Student: How can a binder grip a helical surface where greasy leucines, valines and methionines lie among charged side chains? That is the problem posed by this site on tubulin-specific chaperone A from Meyerozyma.

The target sequence is: MAPTKLEIKVNVVKRLLKESKLYDEEASDQEKALSDMKERHEDPYLIHKQEVLLKEAQMMITEIRKKVEDQRTNLAKYLDNYDGDEDTSEARALIGVN

The starting minibinder, 92 residues long, is: SLLEELIRIIDNDDLRETKRDLRRFLERVEREYPGSRDPIIPFIIGIARYFLAMIAGADDIEDPEEAEIYNESVEILRERYKRQLEEFLRDQ

Predicted structure:
Amino acid sequence: MAPTKLEIKVNVVKRLLKESKLYDEEASDQEKALSDMKERHEDPYLIHKQEVLLKEAQMMITEIRKKVEDQRTNLAKYLDNYDGDEDTSEARALIGVN
Amino acid sequence: SLLEELIRIIDNDDLRETKRDLRRFLERVEREYPGSRDPIIPFIIGIARYFLAMIAGADDIEDPEEAEIYNESVEILRERYKRQLEEFLRDQ
Repeated sequence: MAPTKLEIKVNVVKRLLKESKLYDEEASDQEKALSDMKERHEDPYLIHKQEVLLKEAQMMITEIRKKVEDQRTNLAKYLDNYDGDEDTSEARALIGVN
Repeated sequence: SLLEELIRIIDNDDLRETKRDLRRFLERVEREYPGSRDPIIPFIIGIARYFLAMIAGADDIEDPEEAEIYNESVEILRERYKRQLEEFLRDQ
């Protein structure tokens, strides 16, 4: 069964939120690993490469949050004009989440 | 080398093969280099684990618009990690 327009817009927001959580978790894991490496006085070149990986994960978090906000706005505009009969409760929860 | 192998694995467009190969790669590296002090090992494990985590959750995407977002995310990660691995390889 093909998804409706409402379902598509909801699934896009949910996908981006899921990806954002993955970046959050990896950045957290990399930050802990980096702290442990510094404490153990690991190879400075390796510490630097891990710092670059962490910085790139943090940049991705910033970029994905912008995409989430853009898609929340897109969903909110769609709901403003929505006159269908689908349940909109999940969609409305997604646009109210901070 | 391990760097070259990982580059080839993540550069493969067939994500089903990529997932399989990443799992095998991680298992082999963890088995063959336990507790290694080689600076390359934790670096490649991190990249492999993170790329695998990103691509593993997408088996059921039916919607083309959702798939496009997912595919863009995967391509961004592939390019960034390939660049990082190639820079590391060049620095050796």

Tutor: It has to cover the nonpolar patches while giving nearby charges suitable partners. This binder mainly uses its helices 3 and 4. Every structure here is a model, and every outcome a prediction drawn from such models rather than a measurement. Each trial mutates the best binder so far, called the parent.

Student: Take Y70F, in helix 4. The tyrosine only grazes the target's R15 and E19.

Tutor: It is predicted to stabilize the complex, so F70 enters the parent. The phenylalanine brushes only the target's R15. Perhaps the hydroxyl lacks a good partner, but such faint contacts explain little.

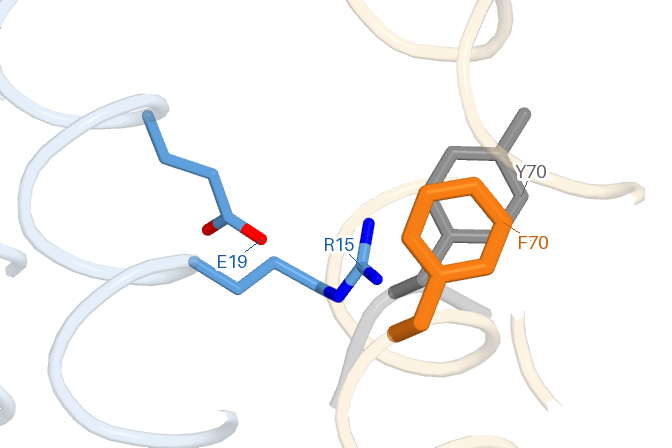
Y70F beside target R15 and E19, with the old side chain gray, the new one orange and target residues blue. Throughout, dashed lines are the polar contacts of just the one model drawn; some don't hold up in repeat predictions, and the text doesn't count them.

Student: What about M54K/F88E? M54, in helix 3, rests on the target's E19 and Y23, and F88, in helix 4, on its Y45 and L46.

Tutor: The pair is predicted to destabilize the complex and is dropped. K54 forms a salt bridge with target E19, and E88 with target K49, but the binder shifts and its S73 and Y50 lose hydrogen bonds. The new charge pairs probably cannot repay the lost packing.

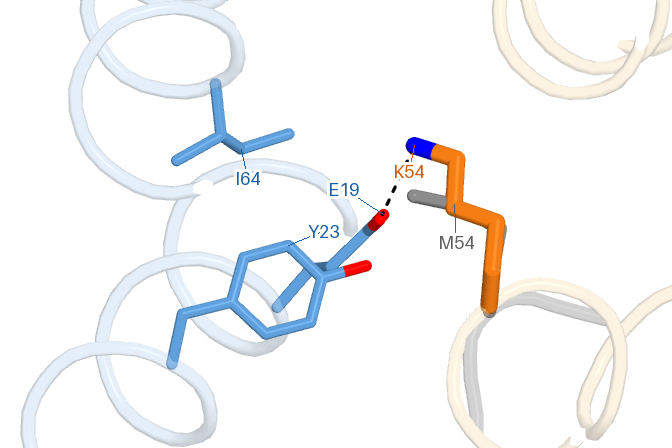
M54K with target E19, Y23 and I64.

Student: Consider E66Q/F70Y, both in helix 4. E66 makes a salt bridge with the target's R15, which F70 lightly touches.

Tutor: Strong destabilization is predicted, with no reliable placement of the binder. Glutamine keeps glutamate's shape without its charge, which may matter beside arginine, but the returning tyrosine could contribute too.

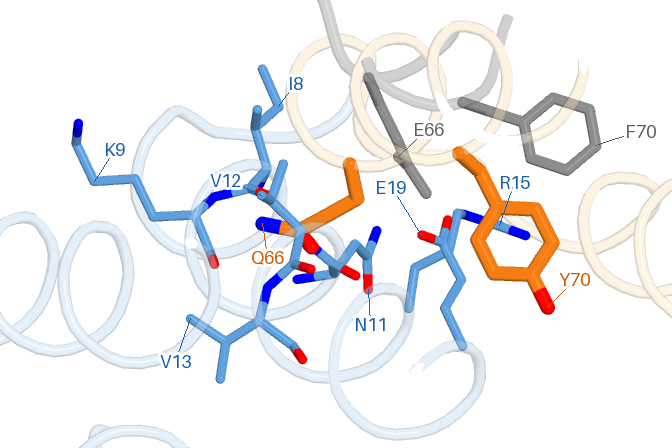
E66Q/F70Y near target V12, R15 and E19.

Student: And R80A/E87K, further along helix 4? R80 bridges to the target's E26 and E56 and lies against its M60, while E87 pairs with its K49.

Tutor: These are predicted to destabilize the complex greatly. The binder sits differently, with A80 on target M60 and K87 paired with target E56. Removing one charge and reversing another likely undoes the pattern that aligns the helix.

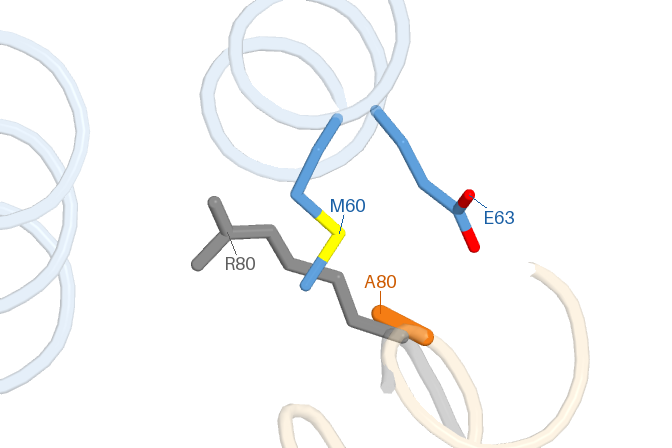
R80A with target M60 and E63.

Student: How does D63S/R80L fare? D63, in a loop, lies against the target's I8, and R80 has those same two salt bridges.

Tutor: It too is predicted to destabilize the complex sharply. In a different pose, S63 just reaches target P3, and L80 meets target M60, E63, I64 and K67. Both replacements at 80 keep a nonpolar contact but lose the bridges, suggesting that the charge matters, though neither comes alone.

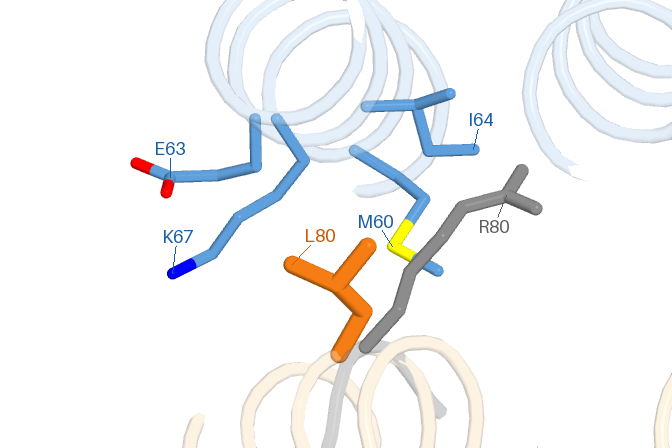
R80L with target M60, E63, I64 and K67.

Student: Take P39F/I69L. P39, in helix 3, contacts the target's L46, and I69, in helix 4, its V12 and L16.

Tutor: Together they are predicted to stabilize the complex, and both join F70 in the parent. F39 covers target M37 as well as L46, while L69 keeps only target V12. The binder's Y81 gains packing on target E26, and its F88 leaves target Y45 and L46. The ring's reach across a greasy patch is a plausible cause, but the credit belongs to the pair.

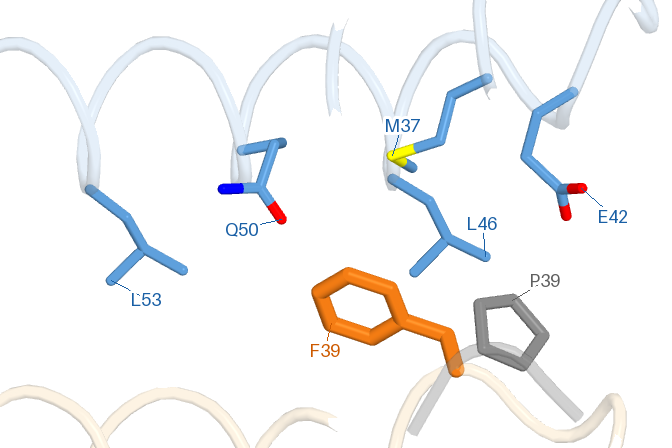
P39F with target M37, L46, Q50 and L53.

Student: What of E62D/F88L? E62, in a loop, skims the target's M1 and P3, and F88 now leans on its K49.

Tutor: Predicted stability is essentially unchanged, so the parent stays. Both replacements keep those contacts. Leucine apparently covers the lysine's hydrocarbon stem about as well as a ring does.

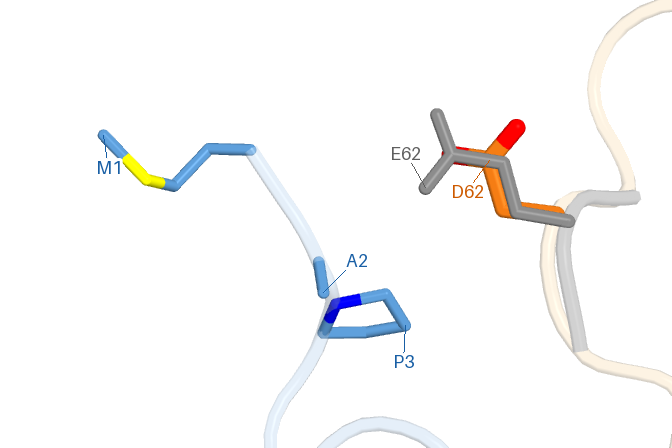
E62D with target M1, A2 and P3.

Student: Then E66N/E72R? E66 packs against the target's V12 besides pairing with its R15. E72, also in helix 4, hardly reaches its K67.

Tutor: This combination is predicted to destabilize the complex severely, and no dependable pose emerges. Shorter, neutral asparagine cannot make the salt bridge, though the arginine may share the blame.

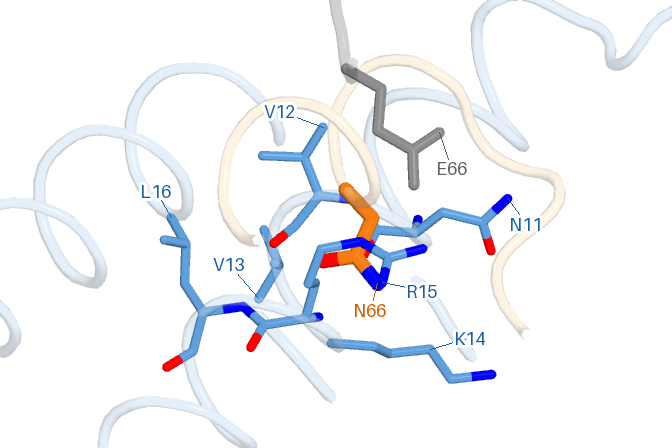
E66N with target N11, V12 and R15.

Student: Suppose we use E62Y/E72R. Both glutamates touch the target only faintly, E62 at M1 and P3, and E72 at K67.

Tutor: The complex is predicted to be about as stable as before, and the parent is kept. Neither new side chain holds a lasting contact, consistent with both lying at the rim of the interface.

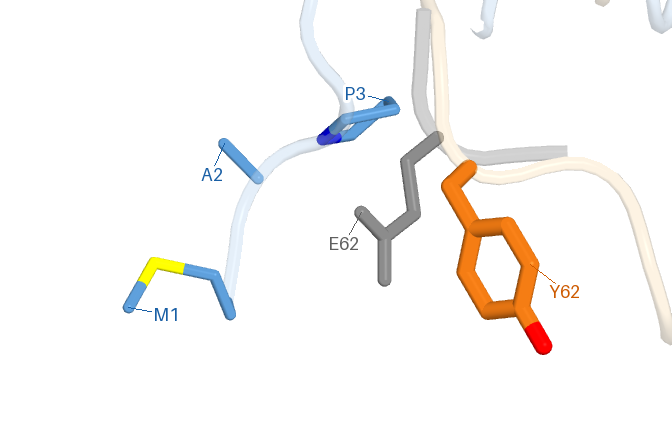
E62Y with target M1, A2 and P3.

Student: What happens with F39L/Y81H? F39 covers the target's M37 and L46. Y81, in helix 4, lies against its E26 and hydrogen-bonds to it.

Tutor: A large destabilization is predicted, leaving the binder's position uncertain. Both side chains shrink, so leucine may cover too little and histidine may fall short of the glutamate. Their effects cannot be separated.

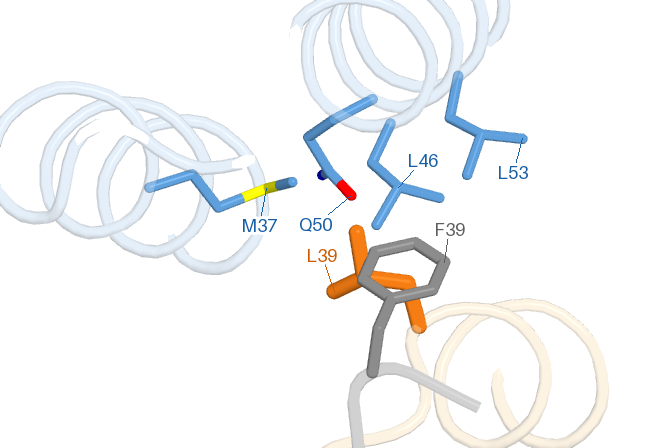
F39L with target M37, L46, Q50 and L53.

Student: And the reversions F39P/F70Y? F39 spans that same patch, and F70 now rests against the target's R15.

Tutor: Going back is predicted to destabilize the complex. P39 keeps target L46 but loses M37, and Y70 merely grazes target E19. That fits the earlier gains with phenylalanine at these positions.

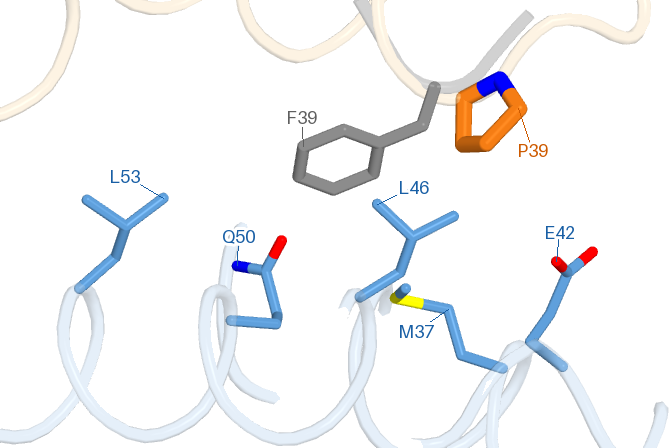
F39P with target M37, L46, Q50 and L53.

Student: Consider E66F alone, replacing the glutamate that meets the target's V12 and R15.

Tutor: It is predicted to destabilize the complex drastically, with no trustworthy pose. Here the effect is isolated to position 66. A ring could suit valine, but cannot balance arginine's charge. Since the glutamine and asparagine variants also lose their poses, the negative charge is probably what counts.

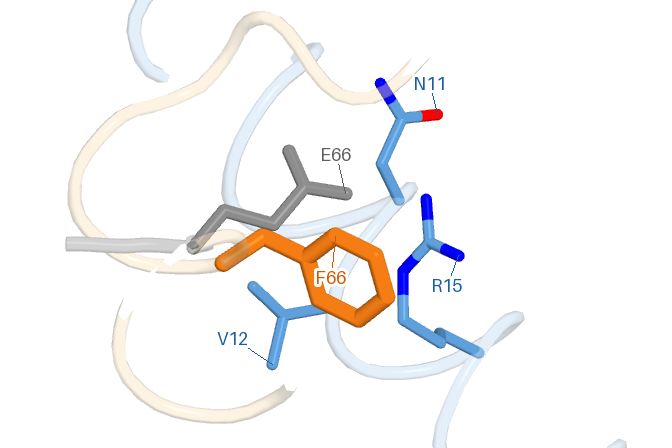
E66F with target N11, V12 and R15.

Student: What about E72R alone? The glutamate has just that faint contact with the target's K67.

Tutor: The mutation is predicted to destabilize the complex strongly. R72 finds no stable partner, the binder slides, and hydrogen bonds from its Y50 to target D29 and its S73 to target E19 disappear. Yet the same mutation is tolerated alongside E62Y. The contacts don't explain the difference, so any rule for position 72 is doubtful.

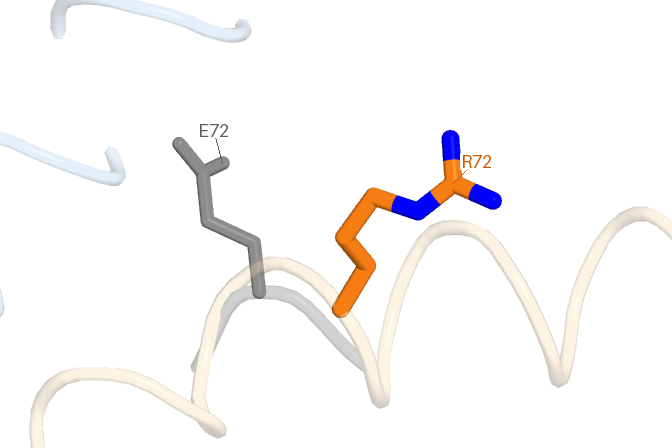
E72R, with no target residue near enough to draw.

Student: Take Q84M, in helix 4. The glutamine lies on the target's L53 and hydrogen-bonds to its E56.

Tutor: No real change in stability is predicted, so Q84 remains. Methionine keeps the leucine contact without the hydrogen bond. Elsewhere, the binder's E87 gains a backbone hydrogen bond with target K49, while its F39 loses target M37. These changes may roughly cancel.

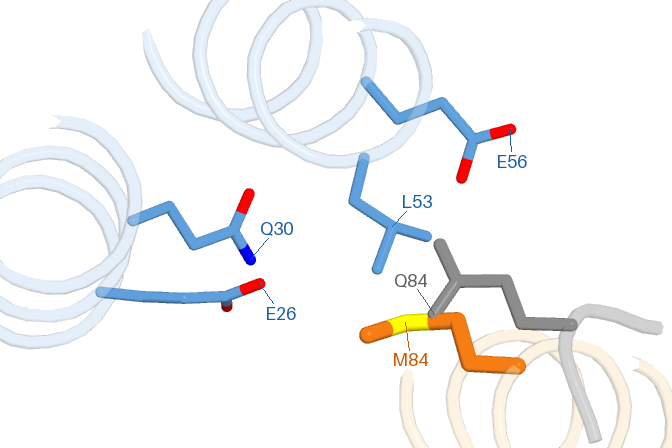
Q84M with target E26, Q30, L53 and E56.

Student: How about F39I/E72Y? F39 sits on the target's M37 and L46, and E72 skims its K67.

Tutor: The two are predicted to destabilize the complex. I39 and Y72 touch the same residues as their predecessors, so the contacts offer no clear reason. Branched isoleucine may fill the patch less fully, or the tyrosine may be responsible.

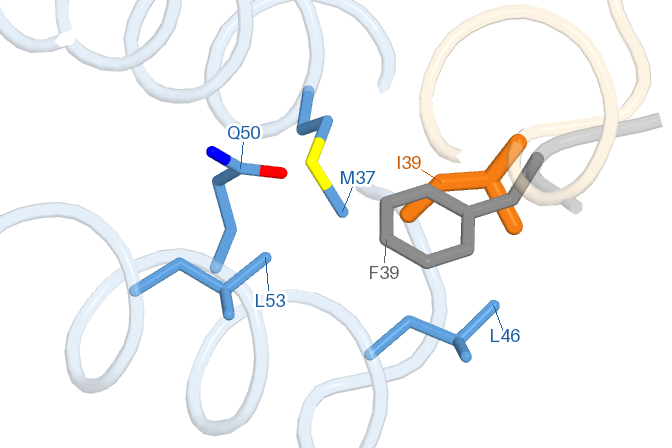
F39I with target M37, L46, Q50 and L53.

Student: And D13R/E87D? D13, in a loop, has no consistent target contact, while E87 pairs with the target's K49.

Tutor: This pair is predicted to stabilize the complex, and both mutations pass into the parent. R13 stays off the interface, and D87 keeps the salt bridge. A shorter acid might hold the lysine with less flexibility, or R13 might act indirectly, but the contacts don't settle it.

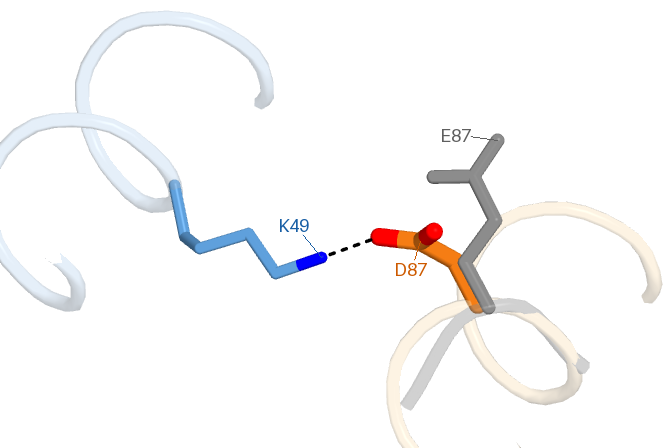
E87D with target K49.

Student: What does I76K do? This helix 4 isoleucine rests on the target's M60.

Tutor: It is predicted to leave stability much the same, and is not kept. Lysine still lies on target M60 and adds a salt bridge to target E63, but the binder's L77 loses target Y23. Lost packing may offset the new bridge.

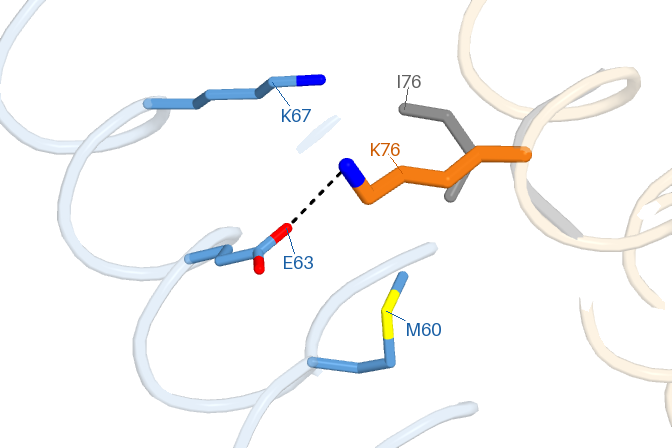
I76K with target M60, E63 and K67.

Student: Consider F39V/Y81T. F39 now contacts the target's M37 and Q50, and Y81 still packs and hydrogen-bonds with its E26.

Tutor: They are predicted to destabilize the complex heavily, with no convincing pose. As with F39L/Y81H, two large aromatics give way to smaller residues that probably cannot reach their partners.

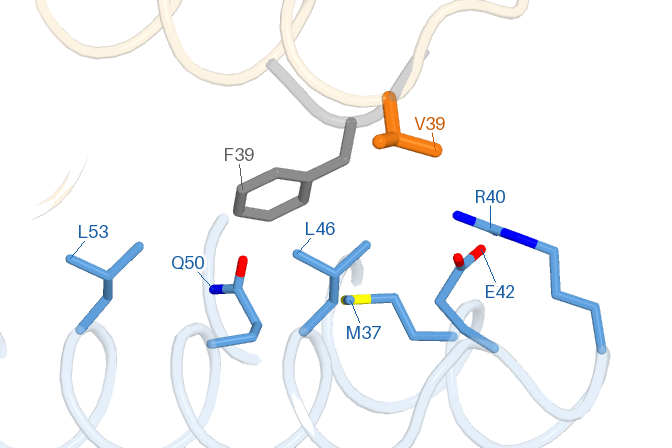
F39V with target M37, L46, Q50 and L53.

Student: Which design is best overall?

Tutor: The one carrying D13R/P39F/I69L/Y70F/E87D. It is predicted to form a far more stable complex than the starting binder, with a confidently modelled interface.

Its sequence is: SLLEELIRIIDNRDLRETKRDLRRFLERVEREYPGSRDFIIPFIIGIARYFLAMIAGADDIEDPEEAELFNESVEILRERYKRQLEDFLRDQ

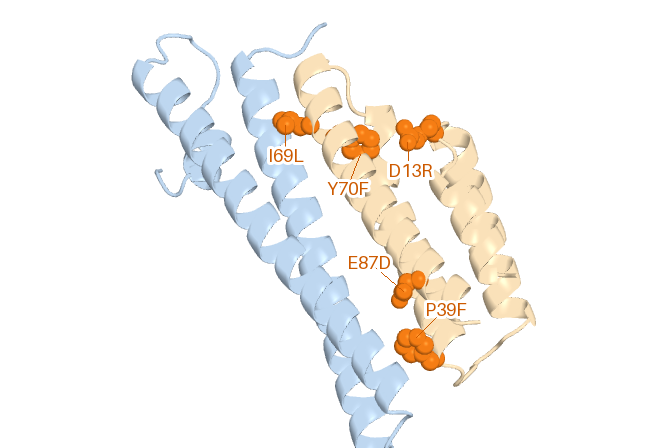
The whole final complex, with the target pale blue, the binder pale orange and side chains that differ from the start as orange spheres.

Student: So what does this target want from a binder?

Tutor: The predictions favor matched charges along helix 4. The clearest case is glutamate at 66, facing target R15. Paired mutations also support arginine at 80, facing target E26, and an acid at 87, facing target K49.

Between those charges, they favor phenylalanine at 39 over target M37, phenylalanine rather than tyrosine at 70, and probably tyrosine at 81 against target E26. Nonpolar side chains at 54 and 88 seem preferable to charged ones, and L69 covers target V12. The binder's Y50 and S73 add hydrogen bonds to target D29 and E19, though neither is tested directly. Positions 62, 76 and 84 look more forgiving.

The predictions argue against removing the matched charges, shrinking the aromatics at 39 and 81 together, or giving up packing just to add a salt bridge.